The target is a pyruvate kinase C-terminal domain-containing protein.

Target sequence: MAPSARRWRLHHHQRQEETMADTEVRTVYYDTPGKQHTSRTLALAKQRADDLGISTVRVATTPGATGVIATTQFVDQQVIVITHAAGFREPNSQELTAENREAIEAAGGRILTCQHALGGISRAVREKWGTYAIDEFVAQTLRIFGEGTKVCVEIALMAADAGLVSVGEPCLAIAGTGRGADTAVVLTPVNVKSFFDLRVHEVLAKPRLA

Starting minibinder sequence: DSEEELEALEIEKEVLQQMLRNAVKLARKNAGNPAIQKTFLAAAEEIQDAKEEVEDEIEEVEEESED

Predicted complex (target, then binder):
Amino acid sequence: MAPSARRWRLHHHQRQEETMADTEVRTVYYDTPGKQHTSRTLALAKQRADDLGISTVRVATTPGATGVIATTQFVDQQVIVITHAAGFREPNSQELTAENREAIEAAGGRILTCQHALGGISRAVREKWGTYAIDEFVAQTLRIFGEGTKVCVEIALMAADAGLVSVGEPCLAIAGTGRGADTAVVLTPVNVKSFFDLRVHEVLAKPRLA
Amino acid sequence: DSEEELEALEIEKEVLQQMLRNAVKLARKNAGNPAIQKTFLAAAEEIQDAKEEVEDEIEEVEEESED
């Protein structure tokens, strides 16, 4: 007999019947942003998803490496991998490579490609007339907490409005600064129309200074 | 304190090890499609690098706990 699962958390939580008034959660703050933190960020998210019984994970990816790694880890969760909108860089283009798309799907991940929740027509307004629109103000406010934090909120809204996940239940959102992942949060998603009801409950990892 | 930090790091290492095994399993399952297999092997290499970084951090915490 070779039980491989470590059940440290069950033993450490003393029968799991005890009630805690406050929640203490470890947060990892990286010295630098970037893709080098991808696997560790995903591991921290997996640990917390298991602790909280979270069944759904949302991961931003470009050009797909983060999505591939996420699907290797979250085998017991629904993984939704969110790409840039088609045409984000050039008309009719998509940065997700064919190889990474195939790997994500082979591992059971779902791929969402659609309009960005915080930058659609508002970006066109700014580019044409040089004026800020409300979505871009919201995005910049979220960036006070880091680029990855803004993207985590954005992909949660996108997945909810695509009908891929139920709103009102906690989920993991994972994203980063540019490529890769350096940010993971636990949040309760909402549809975009109800944006101000969204709650970020926990930050599991983010860059400390960027 | 440092005992709690070491326990947390050891759990991170265990999770990364499980991720590594999953990536290798997916690479083996997809041996008939070299492009997909190569993608999962690249993921395994990245996961191994992250595990080594956590192992280094464990060593640092252990050294700080000594005279």

All structures and binding effects described here are model predictions, not experimental findings.

## Step 1: Ala35Lys

With Ala35Lys, predicted binding comes out about equal to that of the starting design, which remains the running best. Ala35, in the binder's second helix, only grazes the target's Glu99. The longer lysine packs against that glutamate, but despite their opposite charges no salt bridge appears.

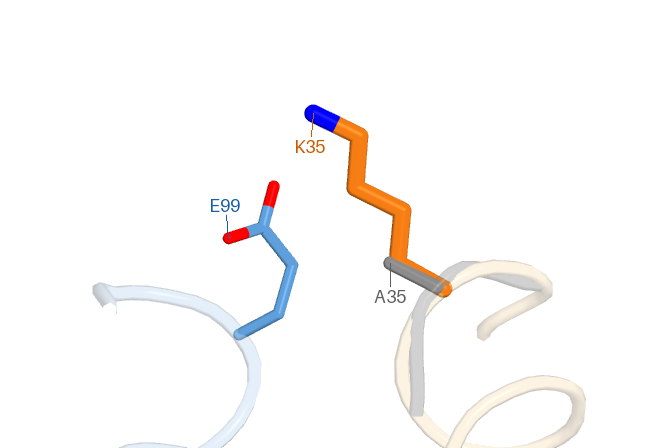
Ala35Lys beside target Glu99, with the old side chain in gray, the new one in orange and target residues in blue. Here and below, any dashes link polar atoms that lie close in one sampled model; only those that persist from model to model count as bonds in the text.

## Step 2: Asn22Leu

The Asn22Leu variant is predicted to be a far weaker binder than the running best. Asn22, in the first helix, hydrogen-bonds to the backbone of target Thr72. Leucine is similar in size but cannot make that bond, which may explain the loss. The variant has no reliable modelled pose, so its contacts are unknown.

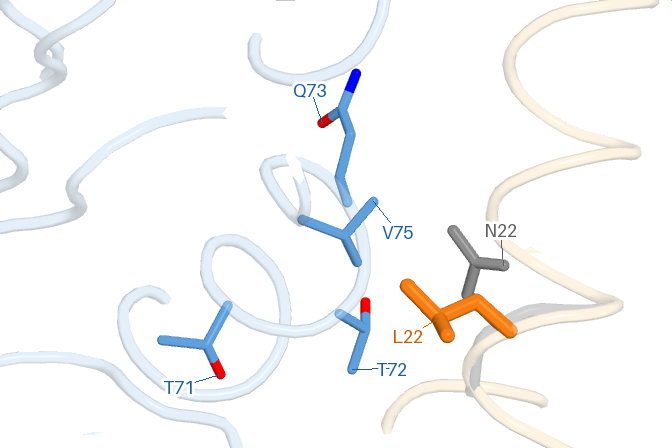
Asn22Leu, laid onto the earlier design's pose, with target Thr71, Thr72, Gln73 and Val75.

## Step 3: Ile36Glu and Val54Ala

Together, Ile36Glu and Val54Ala sharply reduce predicted affinity. In the second helix, Ile36 rests on target Glu102 and Ala103, and Val54 on target Arg40. Glu36 brings a negative charge close to Glu102 and loses Ala103, while the small Ala54 makes no stable contact. Repulsion and lost packing are both plausible causes.

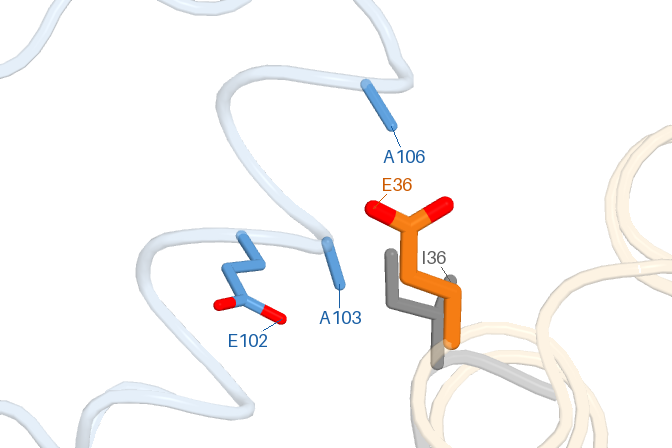
Ile36Glu with target Glu102, Ala103 and Ala106.

## Step 4: Glu7Thr and Met19Leu

With Glu7Thr and Met19Leu, both in the first helix, predicted binding comes out far weaker than for the running best. Position 7 has no lasting contact before or after. Met19 lies against target Ser39, Ala43 and Gln73, and the shorter, branched leucine keeps only the latter two.

The binder's Ala43 gains contact with target Ile69, but Val15 leaves target Lys46, Leu16 leaves target Ser39, and Asn22 loses its backbone partner. This casts suspicion on Leu19, although the pair does not separate the mutations.

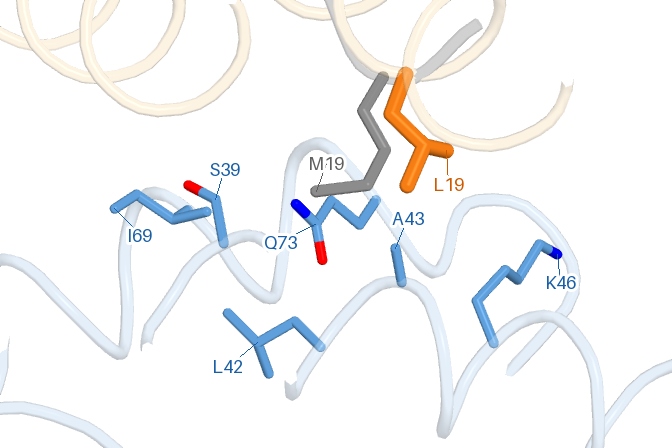
Met19Leu with target Ser39, Leu42, Ala43, Lys46, Ile69 and Gln73.

## Step 5: Leu16Trp

The Leu16Trp variant is expected to bind far more weakly than the running best. Leu16, in the first helix, sits against the target's Ser39 and Ala43. Such small residues let helices approach closely, so a bulky indole may not fit. With no dependable pose for the variant, this remains an inference.

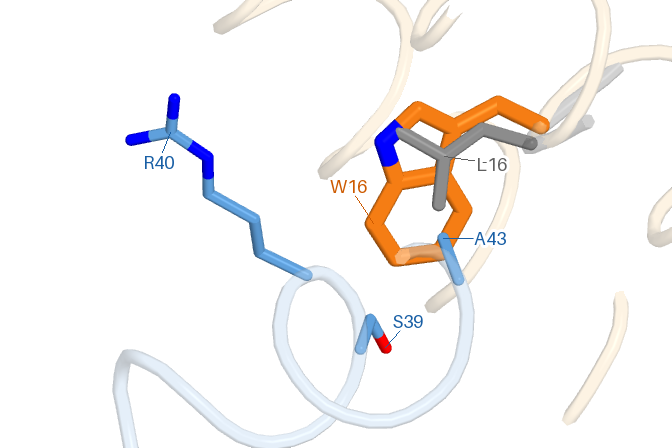
Leu16Trp with target Ser39, Arg40 and Ala43.

## Step 6: Ala8Gly and Val54Tyr

The Ala8Gly and Val54Tyr substitutions together greatly reduce computed affinity. Tyr54 keeps valine's packing on target Arg40 and adds a hydrogen bond to it. In the first helix, however, Gly8 gives up alanine's contact with target Arg26, and Ile11 parts from target Gln47. Glycine may loosen the helix, or tyrosine may shift the fit.

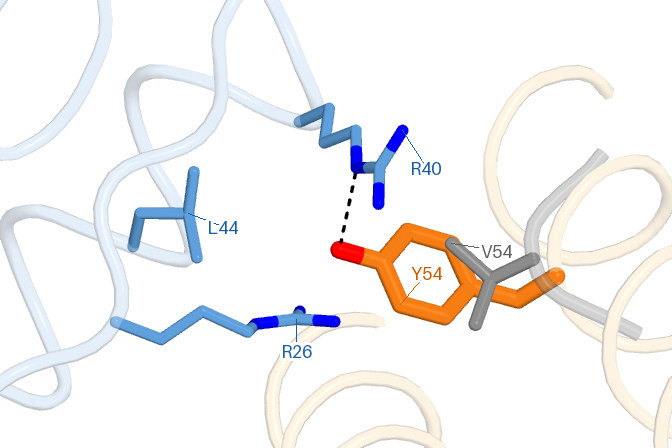
Val54Tyr with target Arg26, Arg40 and Leu44.

## Step 7: Ile36Leu and Phe40Tyr

With Ile36Leu and Phe40Tyr, predicted binding comes out stronger, and this variant becomes the running best. Leu36 packs on target Glu102 and Ala103, as isoleucine does. One turn along the second helix, Tyr40 keeps phenylalanine's contacts with target Val68, Thr72 and Ala103, loses Ala107, and hydrogen-bonds to the Ala103 backbone.

The first helix adjusts too. Asn22 switches its hydrogen bond from target Thr72 to Gln73, which also bonds to the backbone of the binder's Met19. Meanwhile Met19 leaves target Ser39, and Ala23 leaves target Thr72. A ring that packs while its hydroxyl finds a partner is an attractive explanation, but the gain belongs to the pair.

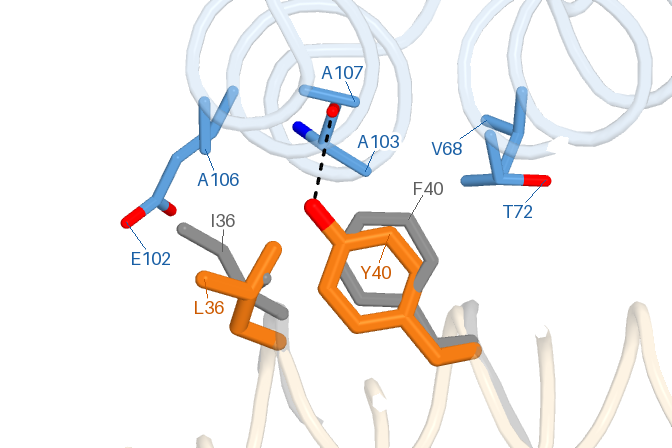
Phe40Tyr and Ile36Leu with target Val68, Thr72, Glu102, Ala103, Ala106 and Ala107.

## Step 8: Ile11Thr

The Ile11Thr variant is much like the running best in predicted binding and is not carried forward. Both side chains pack on target Gln47 from the first helix. Against this polar partner, the smaller, similarly branched threonine seems sufficient.

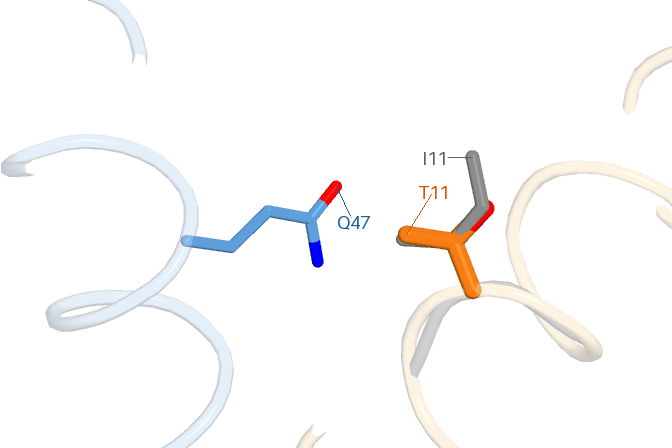
Ile11Thr with target Gln47.

## Step 9: Ala43Lys

The Ala43Lys substitution reduces predicted affinity. The binder's Ala43, in the second helix, only brushes target Val68 and Ile69. Lysine packs on both and on target Ala65, but the binder's Glu46 and Ile47 lose their hold on Ile69. A long, charged side chain on this nonpolar patch probably displaces better-suited neighbors.

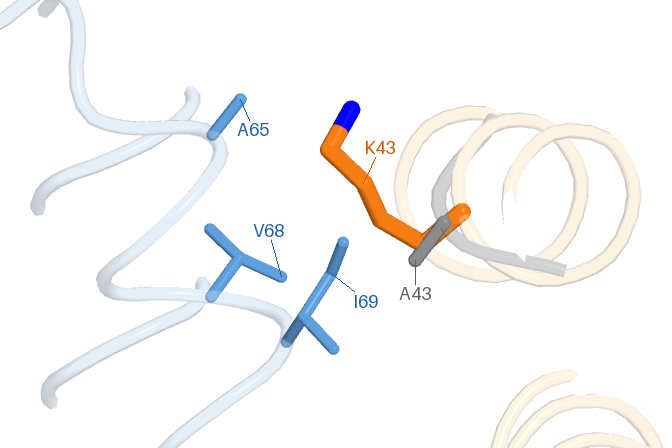
Ala43Lys with target Ala65, Val68 and Ile69.

## Step 10: Met19Leu

With Met19Leu alone, modelled binding comes out weaker than for the running best. Leucine still touches target Ala43 and Gln73, but loses methionine's contact with target Lys46 and the backbone hydrogen bond to Gln73. Ile11, Leu16 and Asn22 also lose contacts with target Gln47, Ser39 and Gln73, respectively, while the binder's Ala43 again gains target Ile69.

The echo of step 4 suggests that flexible, unbranched methionine helps seat the whole first helix.

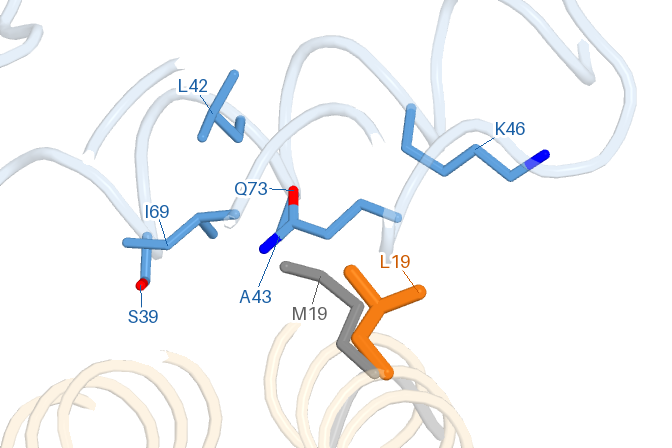
Met19Leu with target Ser39, Leu42, Ala43, Lys46, Ile69 and Gln73.

## Step 11: Ala50Asn

The Ala50Asn variant is predicted to be a weaker binder than the running best. Ala50, in the second helix, packs on target Ser39. Asparagine keeps this contact and adds hydrogen bonds to the target backbone at Gln36, Ser39 and Arg40. The contacts alone do not explain the decline; perhaps the bonds fail to repay the cost of stripping water from the amide.

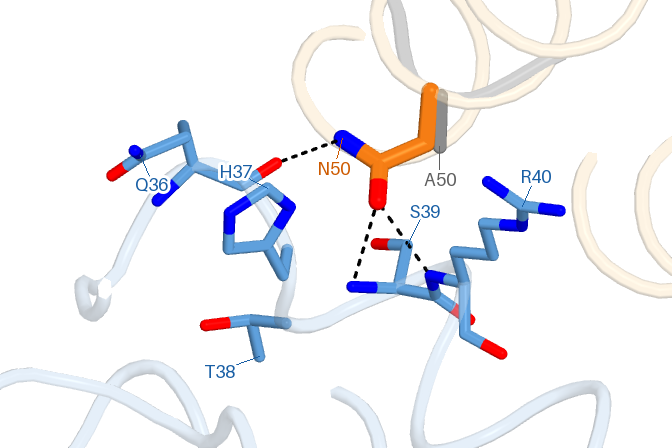
Ala50Asn with target Gln36, His37, Thr38, Ser39 and Arg40.

## Step 12: Glu12Phe and Tyr40Phe

Combined, Glu12Phe and Tyr40Phe greatly reduce predicted affinity. Glu12, in the first helix, forms salt bridges with target Arg26 and Arg40. Phenylalanine loses these and keeps only the packing on target Leu44, while Ala8 also leaves target Arg26.

Phe40 regains target Ala107 but cannot bond to the Ala103 backbone. The bonds from Met19 and Asn22 to target Gln73 disappear, and Asn22 returns to target Thr72. Both mutations remove polar interactions, so either may contribute.

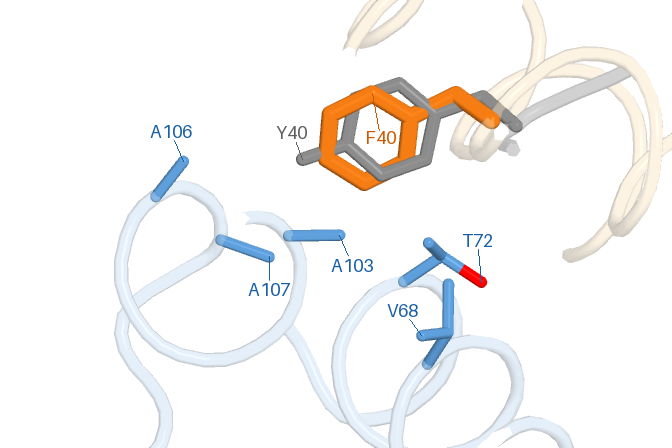
Tyr40Phe with target Val68, Thr72, Ala103, Ala106 and Ala107.

## Step 13: Leu36Met

With Leu36Met, predicted binding comes out about equal to the running best, and leucine stays. Methionine covers the same target residues, Glu102 and Ala103. The site appears to accept medium-sized nonpolar side chains of differing shape.

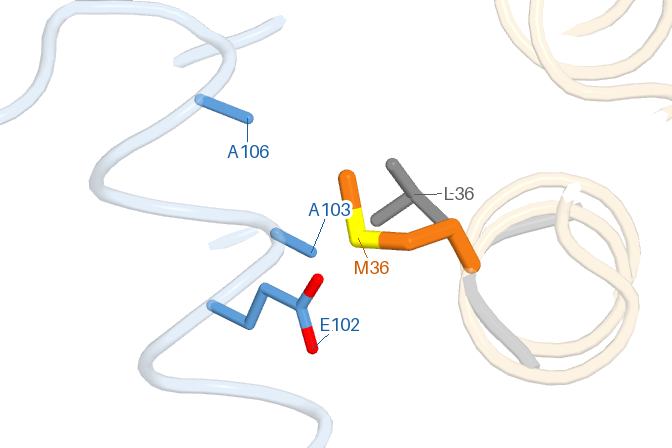
Leu36Met with target Glu102, Ala103 and Ala106.

## Step 14: Glu46Asp

The Glu46Asp variant is predicted to be a stronger binder and becomes the running best. Glu46, in the second helix, simply packs on target Ile69. Aspartate keeps that contact and hydrogen-bonds to both the side chain and the backbone of target Ser39. The binder's Ile47 now packs on that serine and bonds to it through its own backbone.

Since the charge is unchanged, geometry is the likely cause: the shorter side chain appears to put the carboxylate where the serine can engage it.

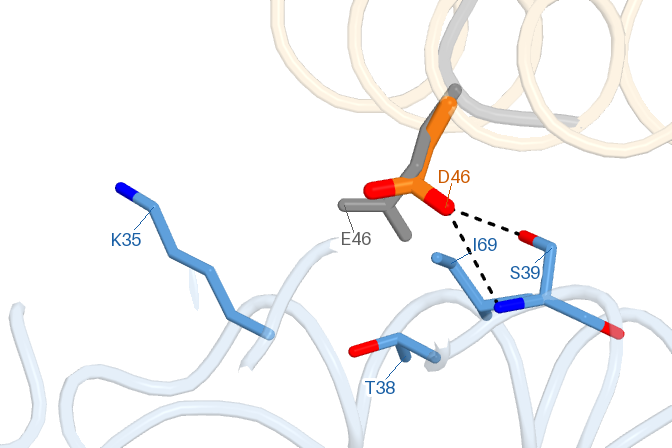
Glu46Asp with target Lys35, Thr38, Ser39 and Ile69.

## Step 15: Glu5Asp

The Glu5Asp substitution is roughly neutral for predicted affinity and is not kept. Glu5, near the start of the first helix, has no stable target contact, whereas aspartate forms a salt bridge with target Arg26. At the edge of the interface, competition from water may leave such a pair worth little.

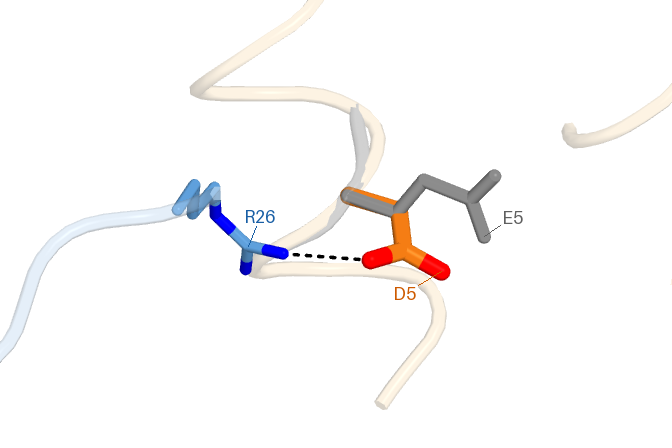
Glu5Asp with target Arg26, the old binder laid onto the new pose.

## What the target favors

The best design overall carries Ile36Leu, Phe40Tyr and Glu46Asp. It has a confidently modelled interface and is predicted to bind far more strongly than the starting design.

Final sequence: DSEEELEALEIEKEVLQQMLRNAVKLARKNAGNPALQKTYLAAAEDIQDAKEEVEDEIEEVEEESED

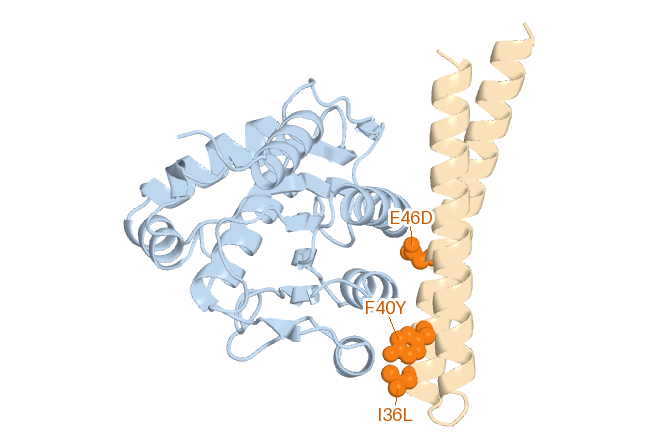
The final complex, with the target in pale blue, the binder in pale orange and side chains that differ from the start as orange spheres.

On the binder's first helix, the predictions favor Leu16 and a flexible Met19 against target Ala43, and a hydrogen-bonding Asn22 by target Thr72 and Gln73. Acidic Glu12, joined by Glu57 from the second helix, pairs with target Arg40, though neither is tested alone.

On the second helix, they favor a medium-sized nonpolar residue at 36 over target Glu102 and Ala103, with Tyr40 packing on target Val68 and Thr72 and bonding to the Ala103 backbone. A short Asp46 engages target Ser39, and alanine suits the binder's positions 43 and 50. Positions 5, 11 and 35 tolerate the changes tried.

The predictions argue against tryptophan at 16, leucine at 19 or 22, lysine at 43 and asparagine at 50. Paired mutations warn less directly against an acid beside target Glu102, glycine at 8 and replacing Val54. Extra contacts alone are a poor guide: the favored side chains make their own interactions while leaving their neighbors well seated.